Substitutions in a minibinder against a Lachnospiraceae Nudix hydrolase domain

The binder covers a surface that combines a small hydrophobic patch, a charged helical stretch and a polar loop. This surface belongs to a Nudix hydrolase domain-containing protein from Lachnospiraceae. All structures and binding outcomes described here come from computation rather than measurement.

Target sequence: MRLLKKITDMEILNKEGITEAEPRFAARAVMVNDNNEIAVMYSPVFHLYSLPGGGIQDGENRREAVKREVLEETGYLCEIVQELGYVYENRAHCDFVQYSYYYVVKTAGLQGQTNLEEDERKSGMHVQWHSLEETIRLITDPVHDTVQKKFIQAKDRTALEEFLRVRKTD

Starting binder, of 84 residues: MKKKLTEEQKKELKEETRKLIIKYLAQGDLPDHKKYMKELDEIEKKYVELTNNEEEVSNFVADFIYELVVKDGAELLKEVRENQ

Structure prediction before any mutation:
């Protein structure tokens, strides 16, 4: 899977620094339904719009992880349409390294029950479906003051930019 | 011995939880996720002690937050804006 972008404290905080912390691995999705709408996760308590996804568990690969996370967060099974690439984050300010692998997935079947983790439920996280244009606006337009949200926004923006690029080359 | 929350305890827990949620919704760009979860744990602590049932208290709070911000979110946001 191709590297889309390295995001470090220099880009986000204008501060030099690289950490060698043990990396976390995550799988995330640009998820499209039959109406060409994109799944956007909204957490009202945190004022945050993001793409669905999460950490890869022991004993599963990246493709299994994105299907599981999408099902848990949106209630839909999915089919992987293609790979987009990965984003590398190096958050030296908090000793955190993450690889986020992005896929394009398409909804399959009818919506079932979600299965959110406790902290996701307690932030009010839920799926919304938006046009591609609105999805880009919701994810990229906010000006965040918190460093964590700036990193989340930057990586999801990168994935959406690649999604736009691959659609134009079809 | 594990107990269920009484109706009075449920009412009190909802009120405390609602105040915290309104505080966080009234903030602009949001905060330390760990701080939010710690403050929520502090609210729950009394009820976990009274019931000896952490799972019931946690699930009750999570269900209430979801109802409050997802199902009733439009009304809640109106209240937050009017109290600014």
């Amino acid at each position: 899977m191709r590297l889309l972008k390295k995001i470090t404290d220099m880009e986000i905080l204008n501060k030099e620094g690289i950490t060698e912390a043990e990396p976390r691995f995550a799988a995330r999705a640009v998820m499209v339904n039959d109406n060409n709408e994109i799944a956007v996760m909204y957490s009202p308590v945190f004022h945050l719009y993001s793409l669905p996804g999460g950490g890869i568990q022991d004993g599963e690969n990246r493709r299994e992880a994105v299907k599981r996370e999408v099902l848990e967060e949106t209630g839909y099974l999915c089919e992987i349409v293609q790979e987009l690439g990965y984003v590398y984050e190096n958050r030296a300010h908090c000793d955190f390294v993450q690889y986020s692998y992005y896929y394009v997935v398409k909804t399959a079947g009818l919506q079932g029950q979600t299965n959110l983790e406790e902290d996701e439920r307690k932030s009010g996280m839920h799926v919304q479906w938006h046009s591609l244009e609105e999805t880009i606006r919701l994810i990229t337009d906010p000006v965040h003051d918190t460093v964590q949200k700036k990193f989340i926004q930057a990586k999801d923006r990168t994935a959406l930019e690649e999604f736009l690029r691959v659609r134009k080359t079809d | 011995m594990k107990k269920k929350l009484t109706e009075e305890q449920k009412k009190e827990l909802k009120e405390e939880t609602r105040k915290l949620i309104i505080k966080y919704l009234a903030q602009g760009d949001l905060p330390d996720h760990k701080k939010y979860m710690k403050e929520l744990d502090e609210i729950e602590k009394k009820y976990v002690e009274l019931t000896n049932n952490e799972e019931e208290v946690s699930n009750f709070v999570a269900d209430f937050i979801y109802e409050l911000v997802v199902k009733d979110g439009a009304e809640l946001l109106k209240e937050v804006r009017e109290n600014q």

On the target, Pro44, Val45 and Phe46 form the patch, Glu118 to Lys122 the charged stretch, and Val143 to Thr146 the loop, with Lys149 nearby. Every substitution is in the binder. Each variant is made from and compared with the working design, the best so far, which is initially the starting binder.

The first variant changes histidine 33 to glutamine and alanine 74 to glutamate. His33, in helix 2, rests against target Phe46, while Ala74, in helix 4, has no lasting target contact. The predicted effect on binding is essentially null, and neither is kept. Gln33 preserves the contact and Glu74 adds none, consistent with little change.

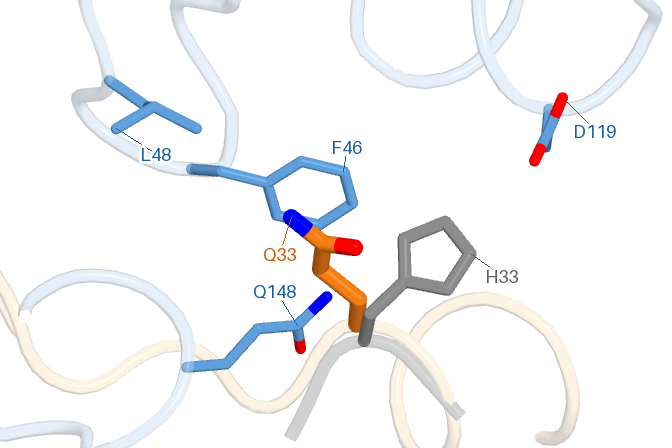
Histidine 33 (gray) to glutamine (orange), with target Phe46, Leu48, Asp119 and Gln148 (blue). These views use one predicted model apiece and draw its polar contacts as dashes; the discussion ignores those that don't recur across predictions.

Histidine 33 to glutamine is next paired with glycine 73 to proline, at a helix 4 position without stable target contact. The modelled interaction gains strength, and both enter the working design. Gln33 still meets target Phe46, and Pro73 forms no steady contact. Proline may help by stiffening the backbone, although it is not tested alone.

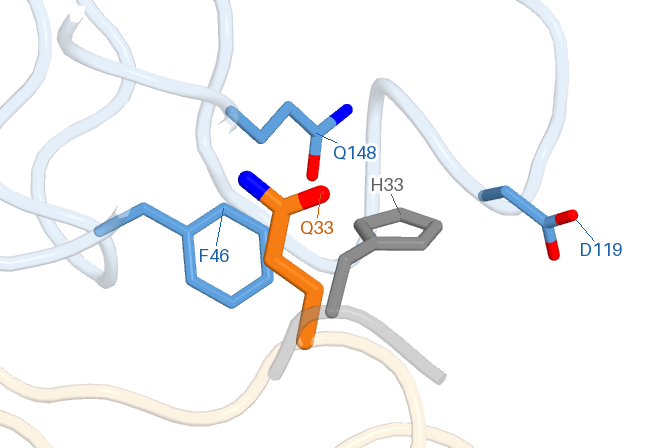
Histidine 33 to glutamine, with target Phe46, Asp119 and Gln148.

Leucine 30 to phenylalanine accompanies tyrosine 36 to lysine. Leu30, in a loop, grazes target Asp145 and Thr146; Tyr36, in helix 2, lies against target Val45 and Phe46 and hydrogen-bonds to the Lys122 backbone. The pair is predicted to be neutral and is not retained. Phe30 sits more firmly on the target loop, while Lys36 still touches Phe46 and bonds to the Val45 backbone instead. These contacts may offset the lost bond and the approach of Lys36 to positive target Lys149.

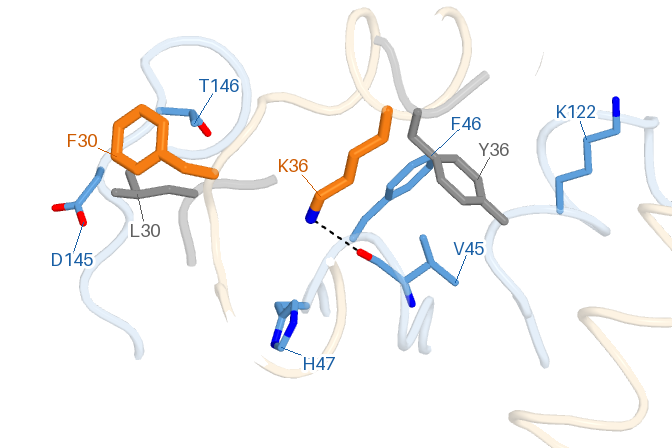
Tyrosine 36 to lysine and leucine 30 to phenylalanine, with target Val45, Phe46, Lys122, Asp145 and Thr146.

Another variant takes tyrosine 36 to arginine and methionine 37 to lysine. The neighboring Met37 lies against target Asp119 and Lys122. The computed verdict is strongly detrimental. No reliable binding arrangement emerges, possibly because two positive charges are added near target Lys122.

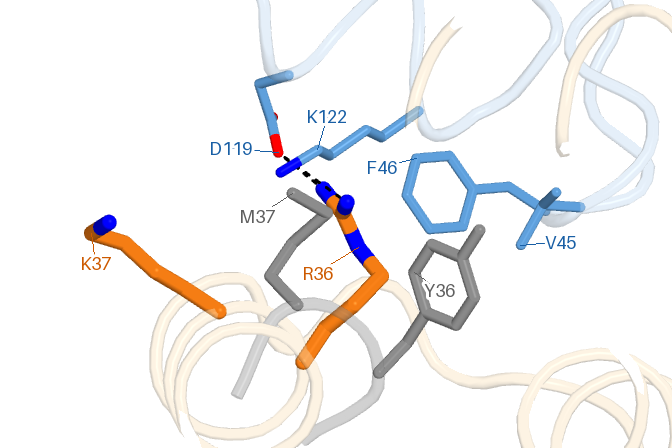
Tyrosine 36 to arginine and methionine 37 to lysine, with target Val45, Phe46, Asp119 and Lys122.

In helix 3, serine 58 to asparagine joins asparagine 59 to tryptophan. Ser58 hydrogen-bonds to target Glu118 and Lys122, and Asn59 lightly contacts target Arg121. This variant is predicted to bind worse than the working design. Asn58 bonds only to Glu118, and Trp59 leans on Arg121. Losing the bond to Lys122 may contribute, though other contacts also change.

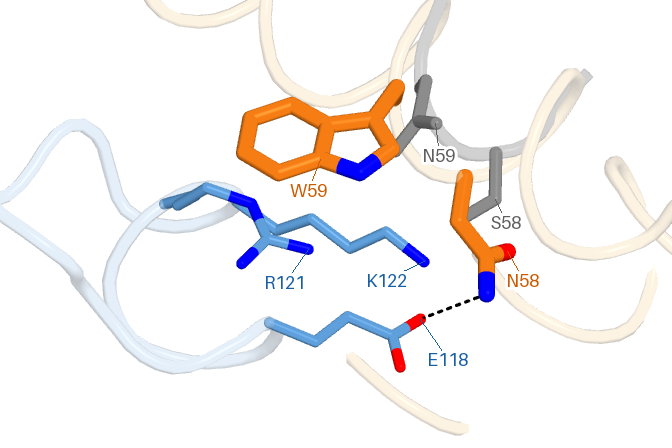
Serine 58 to asparagine and asparagine 59 to tryptophan, with target Glu118, Arg121 and Lys122.

Tyrosine 24 to threonine comes with proline 31 to alanine. Tyr24, in helix 1, brushes target Val45 and His47, and the loop residue Pro31 skims target Val45, Thr146 and Lys149. The predicted effect is favorable, and both are carried forward. Both new residues touch the target only lightly, but Ala31 reaches Phe46 and binder Leu25 settles onto Val45. Less bulk may let the binder fit the hydrophobic patch more closely.

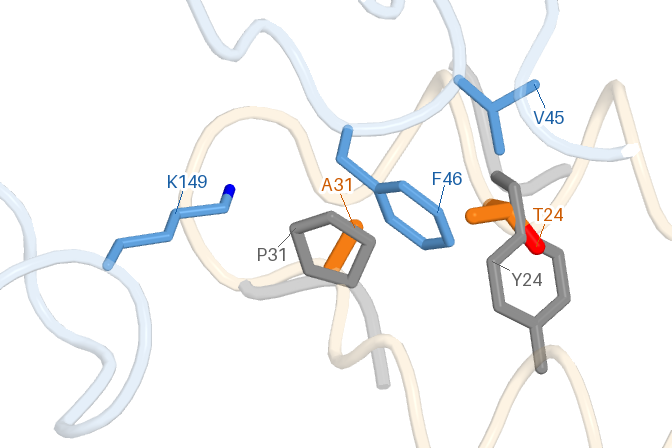
Proline 31 to alanine and tyrosine 24 to threonine, with target Val45, Phe46 and Lys149.

Glutamine 33 to tyrosine is combined with glutamate 44 to lysine. Gln33 contacts target Phe46, and Glu44, in helix 2, forms a salt bridge with target Lys122. The modelled interaction loses considerable strength. Tyr33 stays on Phe46, but Lys44 pairs with target Glu118, the binder shifts, and its Ser58 and Ala62 release Lys122. Repulsion between the lysines is a plausible cause.

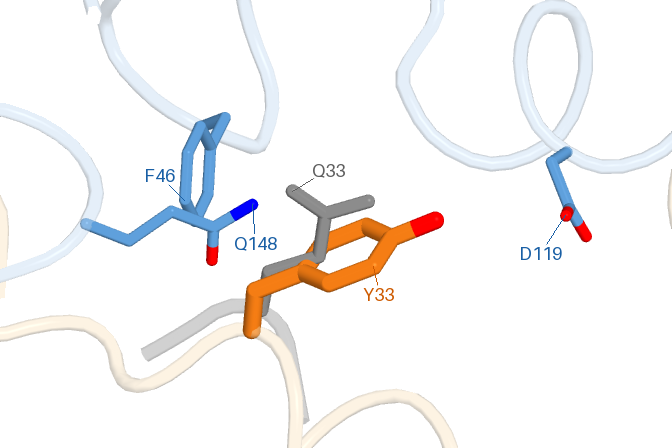
Glutamine 33 to tyrosine, with target Phe46, Asp119 and Gln148.

Aspartate 63 to lysine alters a helix 3 residue that forms a salt bridge with target Arg121. The substitution is predicted to favor binding and joins the working design. Lys63 has no persistent target contact, and binder Leu30 loosens from target Asp145. The contacts do not explain the gain, but the bridge appears dispensable.

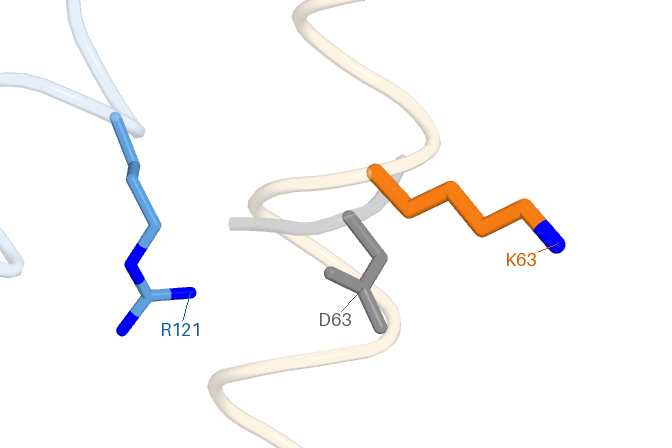
Aspartate 63 to lysine, with target Arg121.

Leucine 25 to phenylalanine accompanies glycine 28 to asparagine. Leu25, in helix 1, rests on target Val45, and the loop residue Gly28 grazes target His47 and Lys149. The computed verdict is detrimental. Phe25 spreads across target Pro44, Val45 and His47, Asn28 remains peripheral, and binder Ala31 loses its hold on target Phe46. Added bulk may disturb the seating of the binder loop.

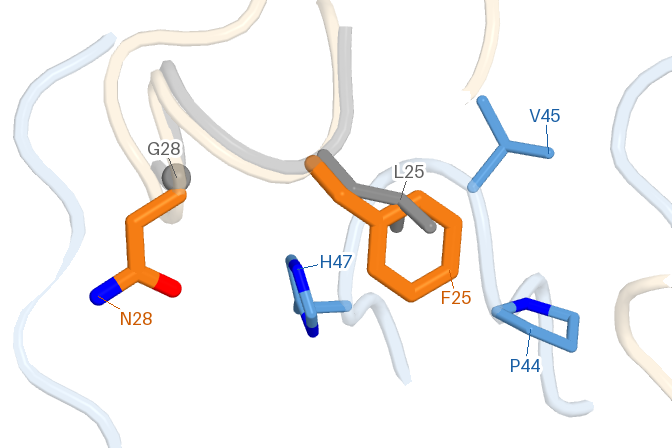
Leucine 25 to phenylalanine and glycine 28 to asparagine, with target Pro44, Val45 and His47.

Tyrosine 36 to phenylalanine removes the hydroxyl from the residue linking the target's hydrophobic patch to its Lys122 backbone. The variant is expected to bind worse. Phe36 retains target Val45 and Phe46 but cannot make the hydrogen bond. A polar link to the target backbone therefore seems useful, and lysine supplied an alternative one in the earlier neutral pair.

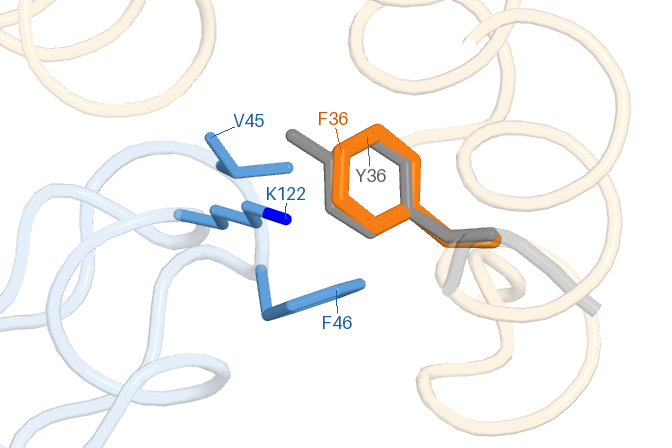
Tyrosine 36 to phenylalanine, with target Val45, Phe46 and Lys122.

Aspartate 29 to tyrosine changes a loop residue that hydrogen-bonds to target His144 and the backbones of Asp145 and Thr146, and forms a salt bridge with Lys149. The predicted effect is unfavorable. Tyr29 contacts target His47, Pro142 and His144, and its backbone bonds to that of Asp145. The ring apparently cannot replace the compact carboxylate's polar network.

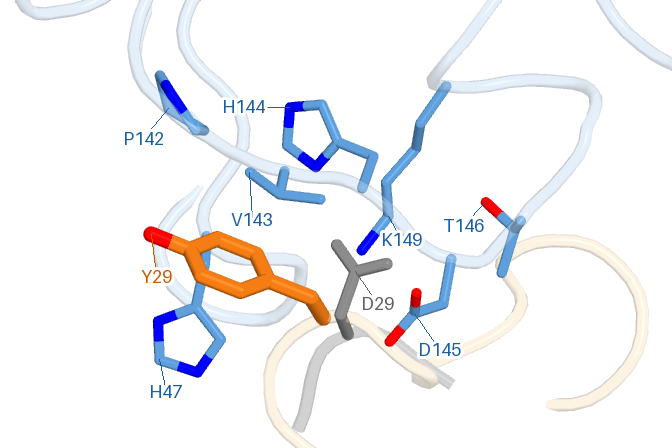
Aspartate 29 to tyrosine, with target His47, Pro142, His144, Asp145, Thr146 and Lys149.

Aspartate 29 to proline, with glutamate 44 to lysine, replaces the partners of target Lys149 and Lys122, respectively. The modelled interaction weakens greatly, and the binder cannot be placed with confidence. Neither new residue can form the original salt bridge, so two anchors are probably lost together.

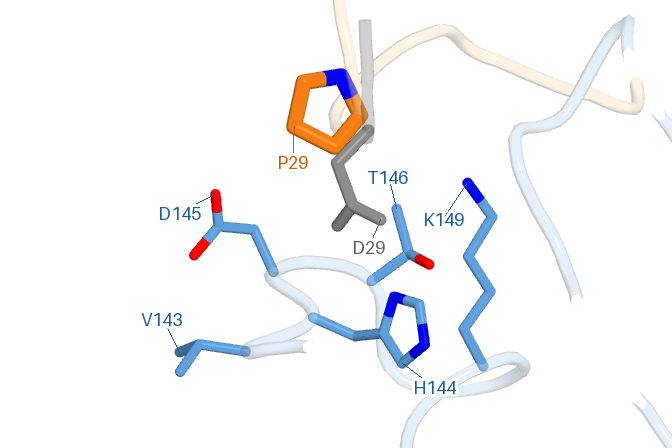
Aspartate 29 to proline, overlaid on the working design's pose, with target Val143 to Thr146 and Lys149.

Aspartate 29 to lysine is paired with leucine 30 to aspartate, where the original residues respectively grip and graze the target loop. The pair is predicted to be highly unfavorable. Lys29 keeps only a backbone hydrogen bond to target Lys149, and Asp30 lies against negative target Asp145. Moving the acid along by one position seems to trade a network for repulsion.

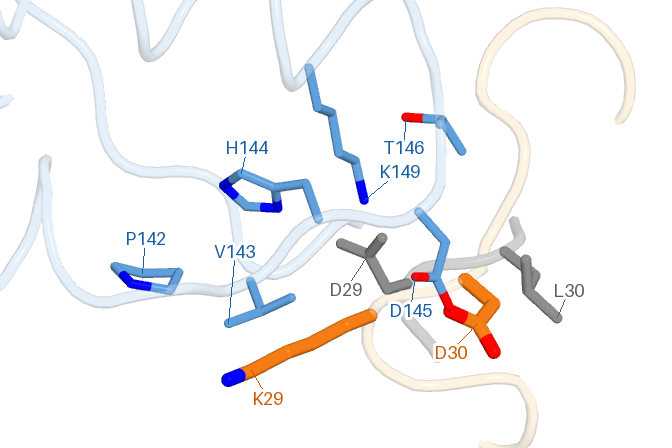
Aspartate 29 to lysine and leucine 30 to aspartate, with target Pro142 to Thr146 and Lys149.

Leucine 25 to isoleucine and glutamine 33 to phenylalanine alter the residues resting on target Val45 and Phe46, respectively. The computed verdict is detrimental. Both contacts persist and Phe33 also reaches target Asp119, but binder Val69 slips off Val45. A nonpolar ring may suit that acidic neighbor poorly, though either substitution could be responsible.

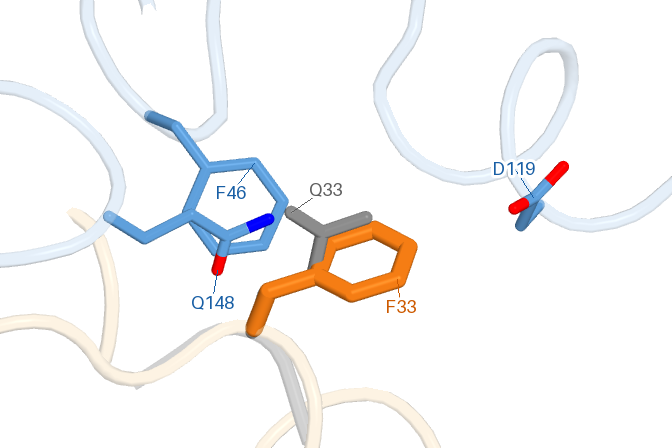
Glutamine 33 to phenylalanine, with target Phe46, Asp119 and Gln148.

Glutamine 33 to aspartate comes with alanine 62 to arginine. Gln33 touches target Phe46, while Ala62, in helix 3, nestles against target Arg121 and Lys122. The variant is predicted to bind far worse, and no dependable complex is obtained. Arginine probably crowds and repels those basic residues, and aspartate may be ill suited to the aromatic patch.

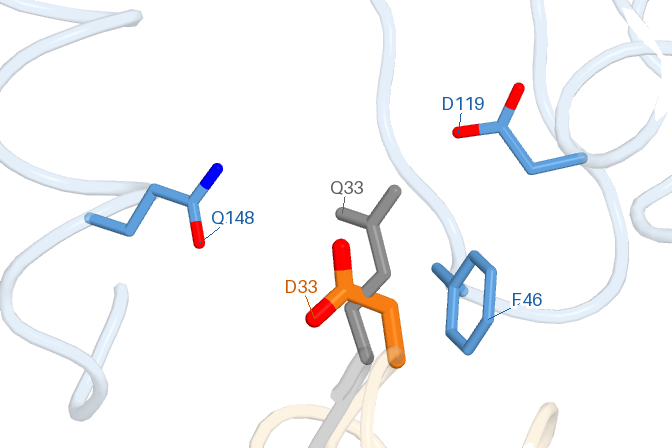
Glutamine 33 to aspartate, with target Phe46, Asp119 and Gln148.

Aspartate 32 to alanine trims a loop residue that only brushes target Phe46. The predicted effect is strongly unfavorable. Ala32 makes no stable contact, and binder Ala31 and Val69 lose their contacts with target Phe46 and Val45. Direct contacts hardly explain so large a change; Asp32 may instead organize the loop or cap the start of helix 2.

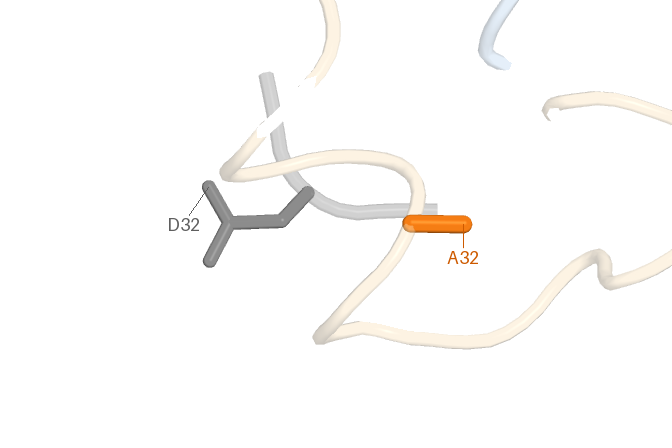
Aspartate 32 to alanine, with the earlier binder overlaid on the variant's pose and no target residue near enough to draw.

Tyrosine 36 to phenylalanine, at the link between target Val45, Phe46 and Lys122, now accompanies valine 70 to isoleucine. Val70, in helix 3, lies against target Gly124 and His126. The modelled interaction loses much of its strength. Phe36 again lacks the hydrogen bond, Ile70 contacts target Pro44 instead, and binder Val69 leaves target Val45. The loss exceeds that from Phe36 alone, suggesting that isoleucine fits poorly here.

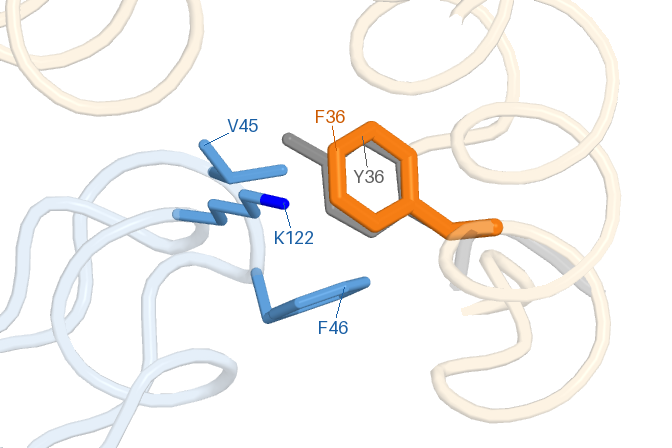
Tyrosine 36 to phenylalanine, with target Val45, Phe46 and Lys122.

Leucine 25 to proline is combined with asparagine 59 to threonine. Leu25 sits on target Val45, and Asn59 hydrogen-bonds to target Arg121. The pair is predicted to be very unfavorable. Pro25 scarcely reaches Val45, Thr59 has no steady partner, and binder Asp29 loses its bonds to target His144 and Asp145. Proline may distort helix 1 and displace the following loop.

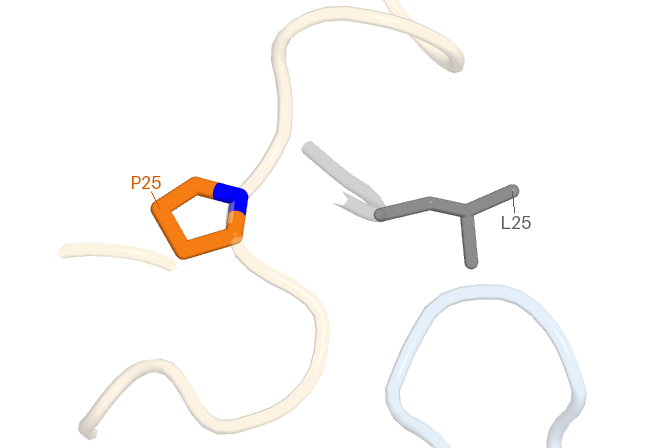
Leucine 25 to proline, with the earlier binder overlaid on the variant's pose and no target residue near enough to draw.

The best design overall carries tyrosine 24 to threonine, proline 31 to alanine, histidine 33 to glutamine, aspartate 63 to lysine and glycine 73 to proline. It is predicted to bind far better than the starting binder, through a confidently modelled interface.

Final sequence: MKKKLTEEQKKELKEETRKLIIKTLAQGDLADQKKYMKELDEIEKKYVELTNNEEEVSNFVAKFIYELVVKDPAELLKEVRENQ

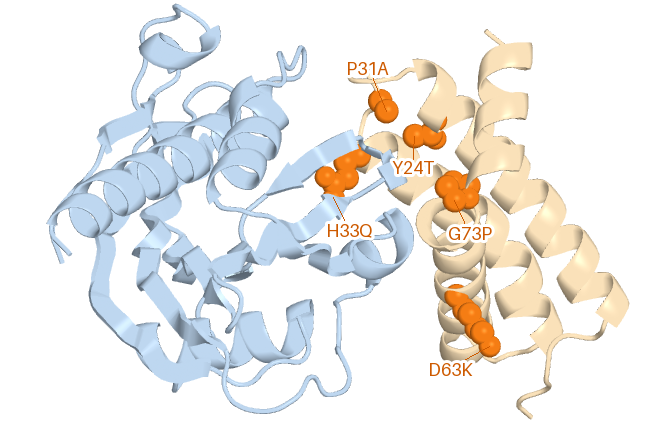
The final complex, with the target pale blue, the binder pale orange and the side chains that differ from the start as orange spheres.

Against this target, the predictions favor covering the hydrophobic patch with binder Leu25, Ala31, Gln33, Val69 and Tyr36, whose hydroxyl also bonds to the target backbone. They favor an aspartate at binder position 29 for the polar loop and target Lys149, with Asp32 retained nearby. Around target Lys122, they favor acidic Glu44, small polar Ser58, compact Ala62 and nonpolar Met37, Leu40 and Ile65 on the binder, while binder Val70 meets target Gly124 and His126. Position 63 needs no salt bridge. On evidence that comes mostly from paired substitutions, the predictions disfavor positive charge beside target Lys122, larger or aromatic replacements at binder positions 25, 33 and 70, and proline at 25 or 29.